# Substitutions in a nanobody against a PaaI family thioesterase

Target, a PaaI family thioesterase from Alloalcanivorax: MGQFDRIAEMMTPPFLRLLGVETVSIESGRVVSRLPVREALHQQNGYVHAGAVGTLADHTAGAAAGTLLDDAHMPLTAEYKVNMLRPALGVALVCEATVLKAGRALTVAESEVFAEDEQGQRKLIAKATVTLAIVPVR

Starting nanobody (VHH): EVQLVESGGGLVQPGGSLRLSCTASGMIYRIVATGWYRQAPGNQRELAATIFSGGGTYYADSVKGRFTISRDKNTVYLQMNSLKPEDTAVYYCHLGSLTRDGRLDEYWGQGTQVTVSS

This is the structural model for those sequences.
């Protein structure tokens, strides 16, 4: 069983399953996820809703932080900020999260969210900084 | 430079109460989280309670319902009720802050001893 199988399982809560978030890759301090776009994720103008973008960015950053923790601890988001840079238009969103600093009690990670078109071309549509508290698993 | 000063530790009988306080001095741009960690002899330092900048709290299962964390400006408090011998530890104040450019700074106090003994 791979080192990160537990991280992938722990980081797919019911809400992320409802949205349809997929894990693409897991490496120490770095996780890539994907969210296929469907109508239910749209806001009134046909862009992917900012809430879905934020959830993807937060979730993926949390997973990246989790790769640096033993199985007795988990990341819990303390706060995050998302800058929406371009319209979220595409067939999927891809989020690449990287841990920037792993402190004793807090970890800071950065998520870059890209929109992918039908040709596989990607544009950066959002960037987030996520601060996570390291807490015991319940 | 930011410094954390803890107070309120001491010796107490089982079932008793103590109130810890921790005051941060120095320039702090934005507090993200602050809280209390504890370390018993031979163990690793572990979270007891934390409070986030928005007011949300998180408690370790071992203290939930007995400890209450609160914050007033640059001072964080831990009200410890129904104390048990297992709560005996050095309690460390923690404060995490972000600078204007997003850099994470973490600060730790020197620790205050809590001893619960008959």
């Amino acid at each position: 069983m791979g080192q990160f199988d537990r991280i992938a399982e722990m980081m797919t809560p019911p809400f992320l399953r409802l949205l349809g978030v997929e894990t693409v890759s897991i490496e120490s301090g770095r996780v890539v996820s994907r969210l296929p776009v469907r109508e239910a994720l749209h806001q009134q103008n046909g862009y992917v809703h900012a809430g879905a973008v934020g959830t993807l960015a937060d979730h993926t950053a949390g997973a990246a932080a989790g790769t640096l923790l033993d199985d007795a601890h988990m990341p819990l988001t303390a706060e995050y900020k998302v800058n929406m840079l371009r319209p979220a238009l595409g067939v999927a969103l891809v989020c690449e999260a990287t841990v920037l600093k792993a402190g004793r009690a807090l970890t800071v990670a950065e998520s870059e969210v890209f929109a992918e078109d039908e040709q596989g071309q990607r544009k950066l549509i959002a960037k987030a900084t996520v601060t996570l508290a390291i807490v015991p698993v319940r | 430079e930011v410094q954390l000063v803890e107070s309120g530790g001491g010796l107490v009988q089982p079932g008793g109460s103590l109130r810890l306080s921790c005051t941060a001095s120095g320039m702090i741009y934005r507090i993200v989280a602050t809280g209390w960690y504890r370390q018993a002899p031979g163990n690793q330092r572990e979270l007891a309670a934390t409070i986030f900048s928005g007011g949300g709290t998180y408690y370790a299962d071992s203290v939930k319902g007995r400890f209450t964390i609160s914050r007033d400006k640059n001072t964080v408090y831990l009200q410890m009720n129904s104390l048990k011998p297992e709560d005996t530890a050095v309690y460390y104040c923690h404060l995490g802050s972000l600078t204007r450019d997003g850099r994470l700074d973490e600060y730790w106090g020197q620790g205050t001893q809590v001893t619960v003994s008959s």

The site spans target strand residues, including L76, E79, L106, V108 and V135, the target loop G103 to A105, and the terminal target R138. The nanobody's CDR1 lies near target E79, CDR2 covers target L76 and V135, and CDR3 meets the loop.

All structures and effects here come from computation, not from experiment. Numbering is sequential along each chain and follows no antibody scheme. Residues belong to the binder unless marked as the target's. Each mutant is built on the template, the best design so far.

## 1. V32I and Y58N

With V32I and Y58N, predicted binding suffers badly. In the template, V32 rests against target E79 and T131, while Y58 covers target L76, V135 and R138 and hydrogen-bonds to target R138 and the target P136 backbone. Asparagine is probably too small and polar to replace that ring, but the mutant cannot be placed reliably and neither substitution is isolated.

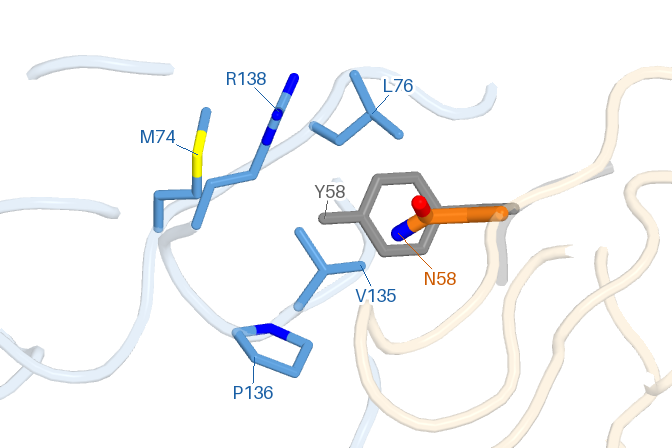
Y58N beside target L76, V135, P136 and R138, with the old side chain gray, the new one orange and target residues blue. Each close-up shows one of several predicted models, with close polar atoms joined by dashes; some don't hold up in repeat predictions, and the text doesn't count them.

## 2. V32D and E106W

Relative to the template, the V32D and E106W mutant is predicted to bind far worse. E106 hydrogen-bonds to the backbone of target R104, A105 and L106, an arrangement tryptophan is unlikely to reproduce. V32D would also put a negative charge near target E79. No dependable pose emerges to test either explanation.

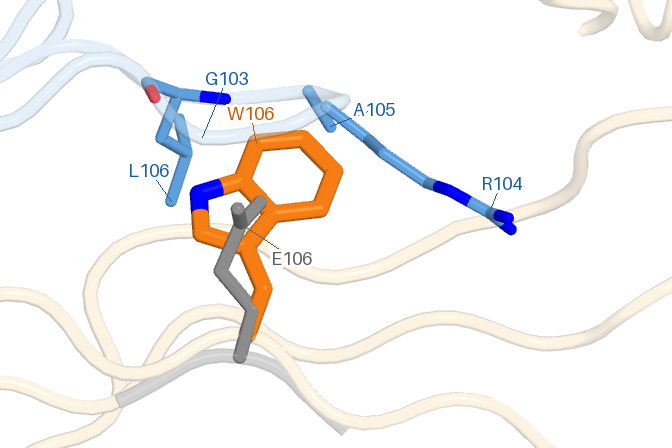
E106W laid onto the template's pose, with target G103 to L106.

## 3. A33M, Y58F and E106I

Once A33M, Y58F and E106I are made, the modelled interaction is severely undermined. The substitutions enlarge a small residue touching target L106, remove the Y58 hydroxyl, and take away the carboxylate that holds the target loop. The binding geometry becomes uncertain, and the three effects cannot be separated here.

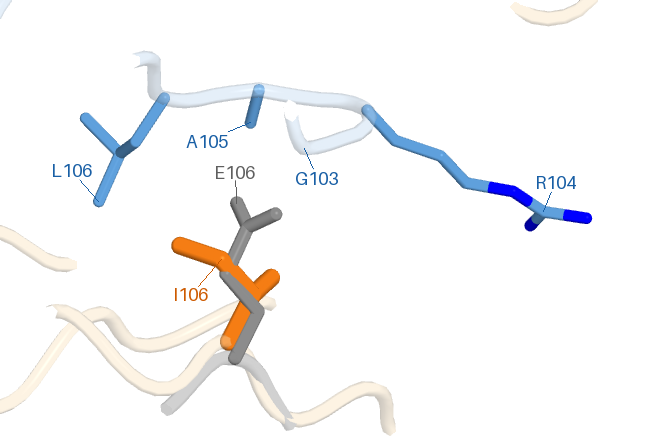
E106I superimposed on the template's pose, beside target G103 to L106.

## 4. Y58F

With Y58F alone, predicted binding improves. Phenylalanine gives up the tyrosine's hydrogen bonds, keeps its contacts with target L76, V135 and R138, and now also packs against target P136. This largely nonpolar patch seems to suit a plain ring, and the previous mutant's loss probably involves A33M or E106I. Y58F enters the template.

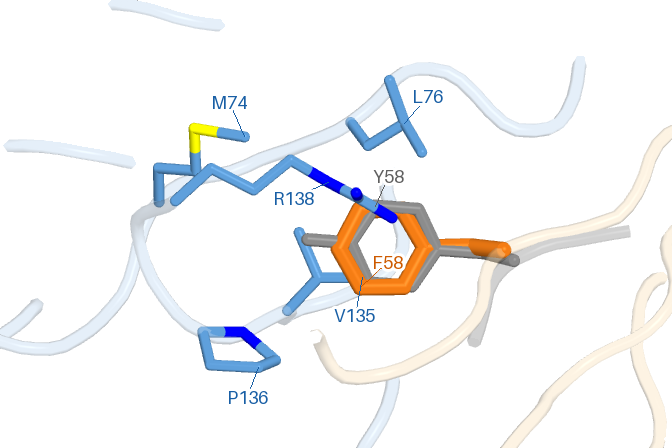
Y58F among target M74, L76, V135, P136 and R138.

## 5. L104Y

Relative to the template, L104Y is expected to bind far worse. Leucine sits against target K101, L106 and V108. Tyrosine loses target L106, and the nanobody adopts a different pose, suggesting that the larger ring fits the original arrangement poorly.

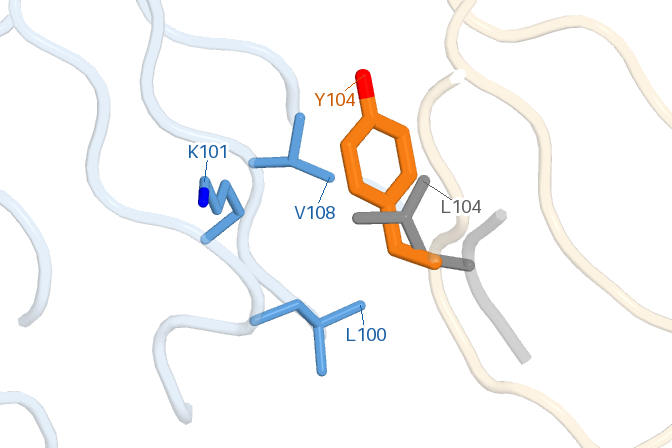
L104Y with the old binder laid onto the new pose, near target L100, K101 and V108.

## 6. R30H and L104F

Once R30H and L104F are made, the predicted interaction is greatly weakened. Histidine, shorter and mostly neutral, is unlikely to keep the salt bridge from R30 to target E79, and F104 again brings a ring toward target L106 and V108. Either could matter, and the mutant has no reliable placement.

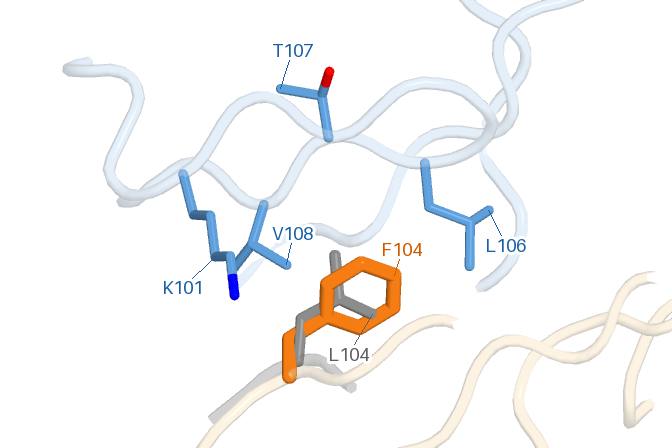
L104F beside target K101, L106, T107 and V108.

## 7. F58W, Y59R and L104F

For F58W, Y59R and L104F together, computed binding suffers heavily. Two packing residues grow, while Y59, whose backbone hydrogen-bonds to target R138, becomes positively charged near that arginine. Crowding and repulsion are both plausible, though without a trustworthy pose they remain guesses.

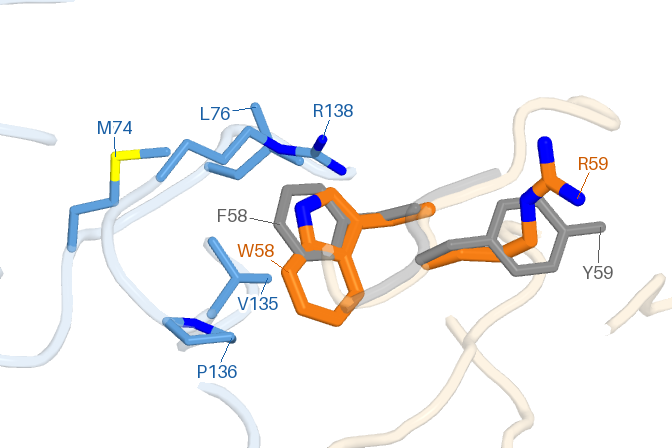
F58W and Y59R laid onto the template's pose, with target L76, V135, P136 and R138.

## 8. F58L and Y59W

Relative to the template, the F58L and Y59W mutant is predicted to bind worse. Of the patch that F58 covers, leucine reaches only target L76, and W59 lacks the backbone hydrogen bond to target R138. L47 also loses target V135 and P136, and F52 loses target L76, so this whole side appears to loosen.

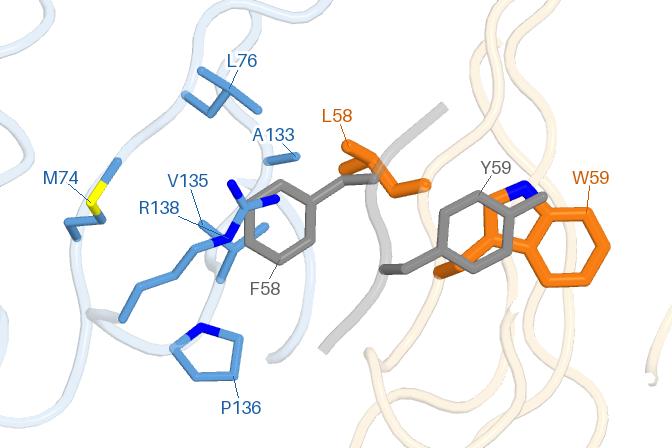
F58L and Y59W near target L76, A133, V135, P136 and R138.

## 9. F58L

Once F58L is made by itself, the modelled interaction is undermined. Leucine retains target L76 and V135 but misses target P136 and R138. F52 again leaves target L76, and even the unchanged Y59 loses its hydrogen bond. Hydrophobicity alone seems insufficient at position 58, where the ring may also help seat its neighbours.

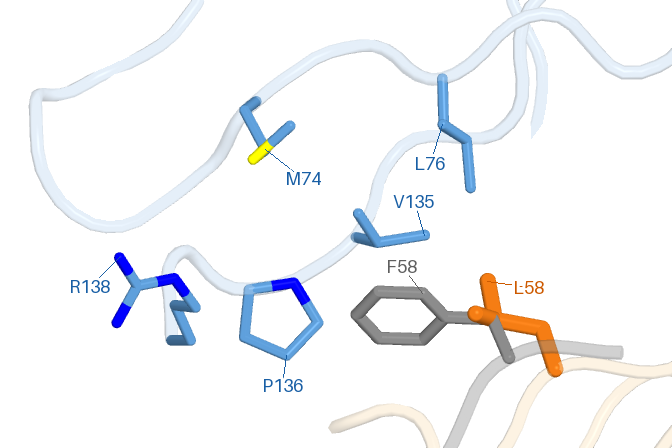
F58L with target M74, L76, V135, P136 and R138.

## 10. H94Y and G102Y

With H94Y and G102Y, predicted binding improves. Y94 touches target A105 and L106, as histidine does, while Y102 reaches target T129 from a position that had no lasting contact. V32 gains target L106, and E106 stops packing against target A105. The wider coverage of the strands may explain the gain, though neither substitution is isolated. Both enter the template.

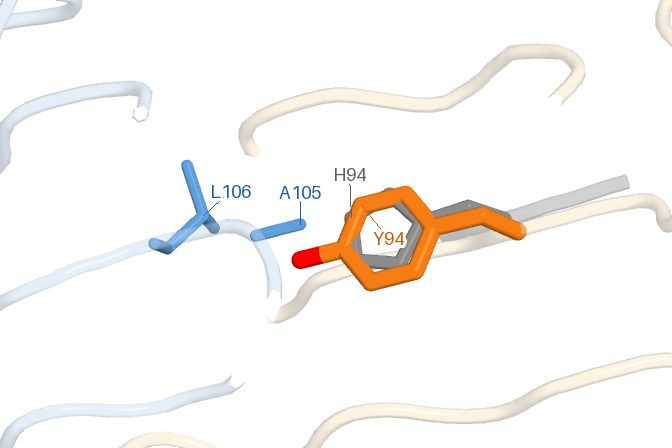
H94Y beside target A105 and L106.

## 11. Y29S, L98V and Y102M

Relative to the template, the mutant with Y29S, L98V and Y102M is expected to bind better. Position 29 makes no consistent contact before or after. L98 only grazes target E79, V108 and T131, whereas valine settles against target V108. M102 keeps target T129 and adds target V108.

Meanwhile A33 and Y94 lose target L106, and L104 loses target V108. The new aliphatic packing may outweigh these losses, but the credit cannot be divided. All three substitutions carry forward.

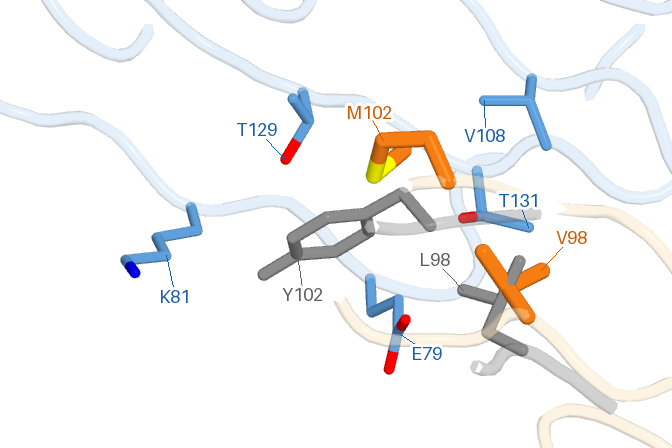
Y102M and L98V with target E79, K81, V108, T129 and T131.

## 12. F58Y, Y94H and L104V

Once F58Y, Y94H and L104V are made, the computed interaction is sharply weakened. Y58 trades packing against target P136 for a hydrogen bond to its backbone, reversing a favorable substitution. H94 still touches target A105, and V104 adds target V108. E106 regains packing against target A105 but loses its hydrogen bond to the target L106 backbone. These modest shifts do not readily explain so large a drop.

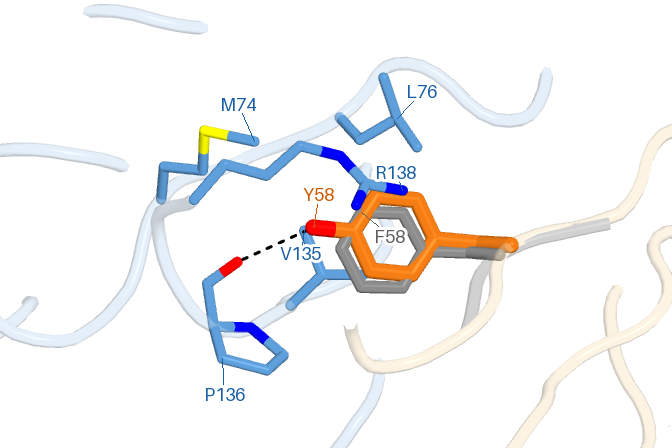
F58Y among target M74, L76, V135, P136 and R138.

## 13. G96R

With G96R, predicted binding suffers severely. Glycine just brushes target L106, and the arginine mutant has no convincing pose. There is probably little room here for a long, charged side chain, or CDR3 may depend on the backbone freedom of glycine.

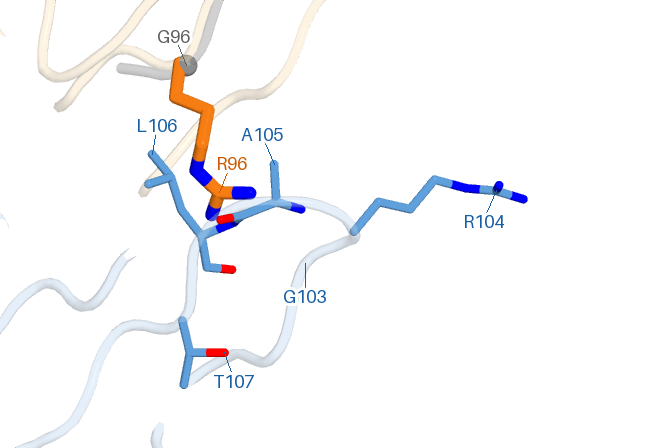
G96R superimposed on the template's pose, with target G103 to T107.

## 14. R30S and G96N

Relative to the template, the R30S and G96N mutant is predicted to bind far worse. Serine cannot form the salt bridge to target E79, and asparagine adds a polar side chain near target L106. The complex cannot be modelled with confidence. This fits a need for glycine at 96, although R30S could also be responsible.

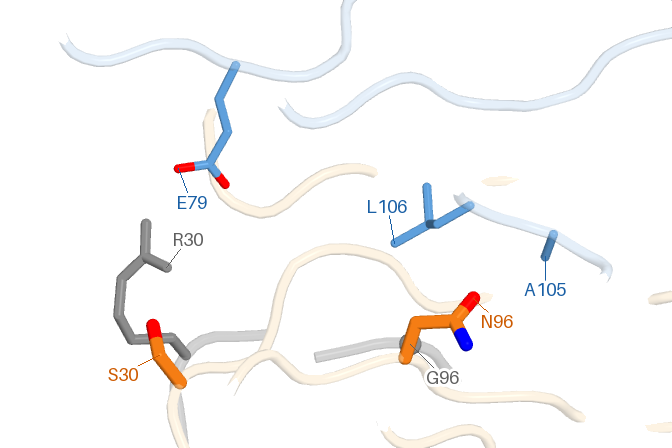
G96N and R30S with target E79, A105 and L106.

## 15. Y94F and L104V

Once Y94F and L104V are made, the modelled interaction is strongly undermined. F94 keeps target A105, and E106 gains packing there. V104 keeps target L106 but exchanges target K101 for target V108, which V98 and M102 both lose. The shorter, branched valine may rearrange CDR3, although the missing Y94 hydroxyl could contribute.

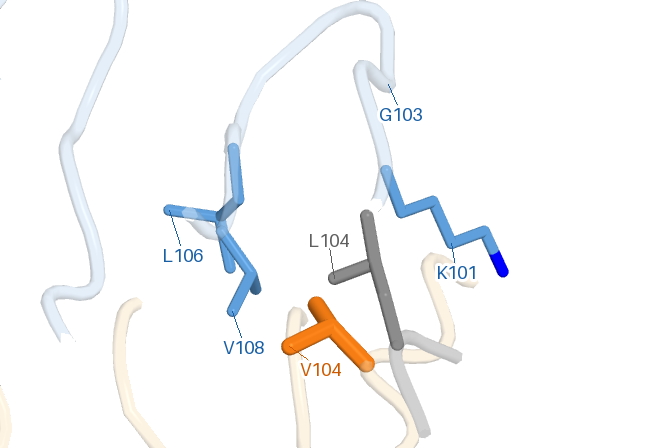
L104V beside target K101, G103, L106 and V108.

## 16. Y59P and L104Y

For Y59P with L104Y, computed binding suffers greatly. P59 preserves the backbone hydrogen bond to target R138. Y104 keeps the leucine's partners and adds target V108 and a backbone hydrogen bond to target K101, while E106 gains packing against target A105. However, V98 and M102 lose target V108, and F58 loses target P136. The local gains appear to cost more valuable packing elsewhere.

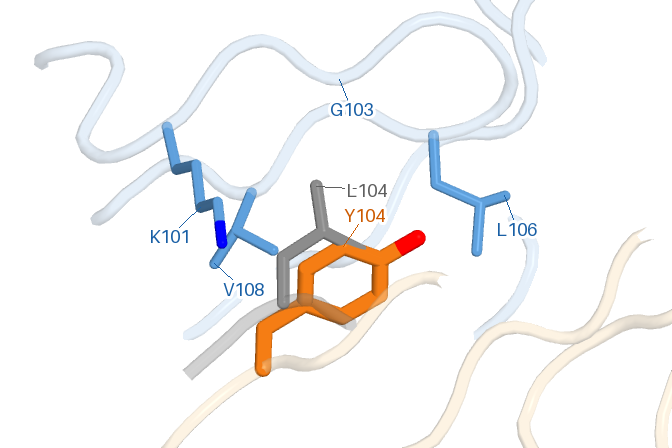
L104Y beside target K101, G103, L106 and V108.

## The final design and what the target wants

The best design is mutant 11, which carries Y29S, Y58F, H94Y, L98V and G102M. Its interface is modelled with confidence, and it is predicted to bind far better than the starting nanobody.

Final sequence: EVQLVESGGGLVQPGGSLRLSCTASGMISRIVATGWYRQAPGNQRELAATIFSGGGTFYADSVKGRFTISRDKNTVYLQMNSLKPEDTAVYYCYLGSVTRDMRLDEYWGQGTQVTVSS

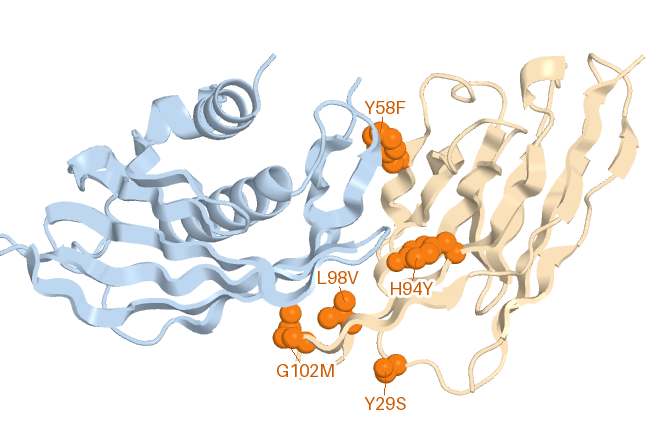
The whole final complex, with the target pale blue, the binder pale orange and side chains that differ from the start as orange spheres.

The predictions favor nonpolar coverage of two patches. Around target L76, V135 and P136, the interface rests on L47, F52 and F58, and phenylalanine at 58 outperforms both tyrosine and leucine. Around target A105, L106, V108 and T129, the favored combination is Y94 with the aliphatic V98, M102 and L104.

Polar contacts border these patches: R30 pairs with target E79, E106 holds the backbone of the target loop, and D61 and the Y59 backbone engage target R138. The predictions support keeping a positive charge at 30 and a carboxylate at 106, though both were changed only in combination, and D61 is untested.

They disfavor arginine at the closely placed G96, where glycine is the safest choice, and every mutant that replaces L104 with a ring or a valine. A new contact seems worthwhile only if the packing of V98 and M102 against target V108 survives it.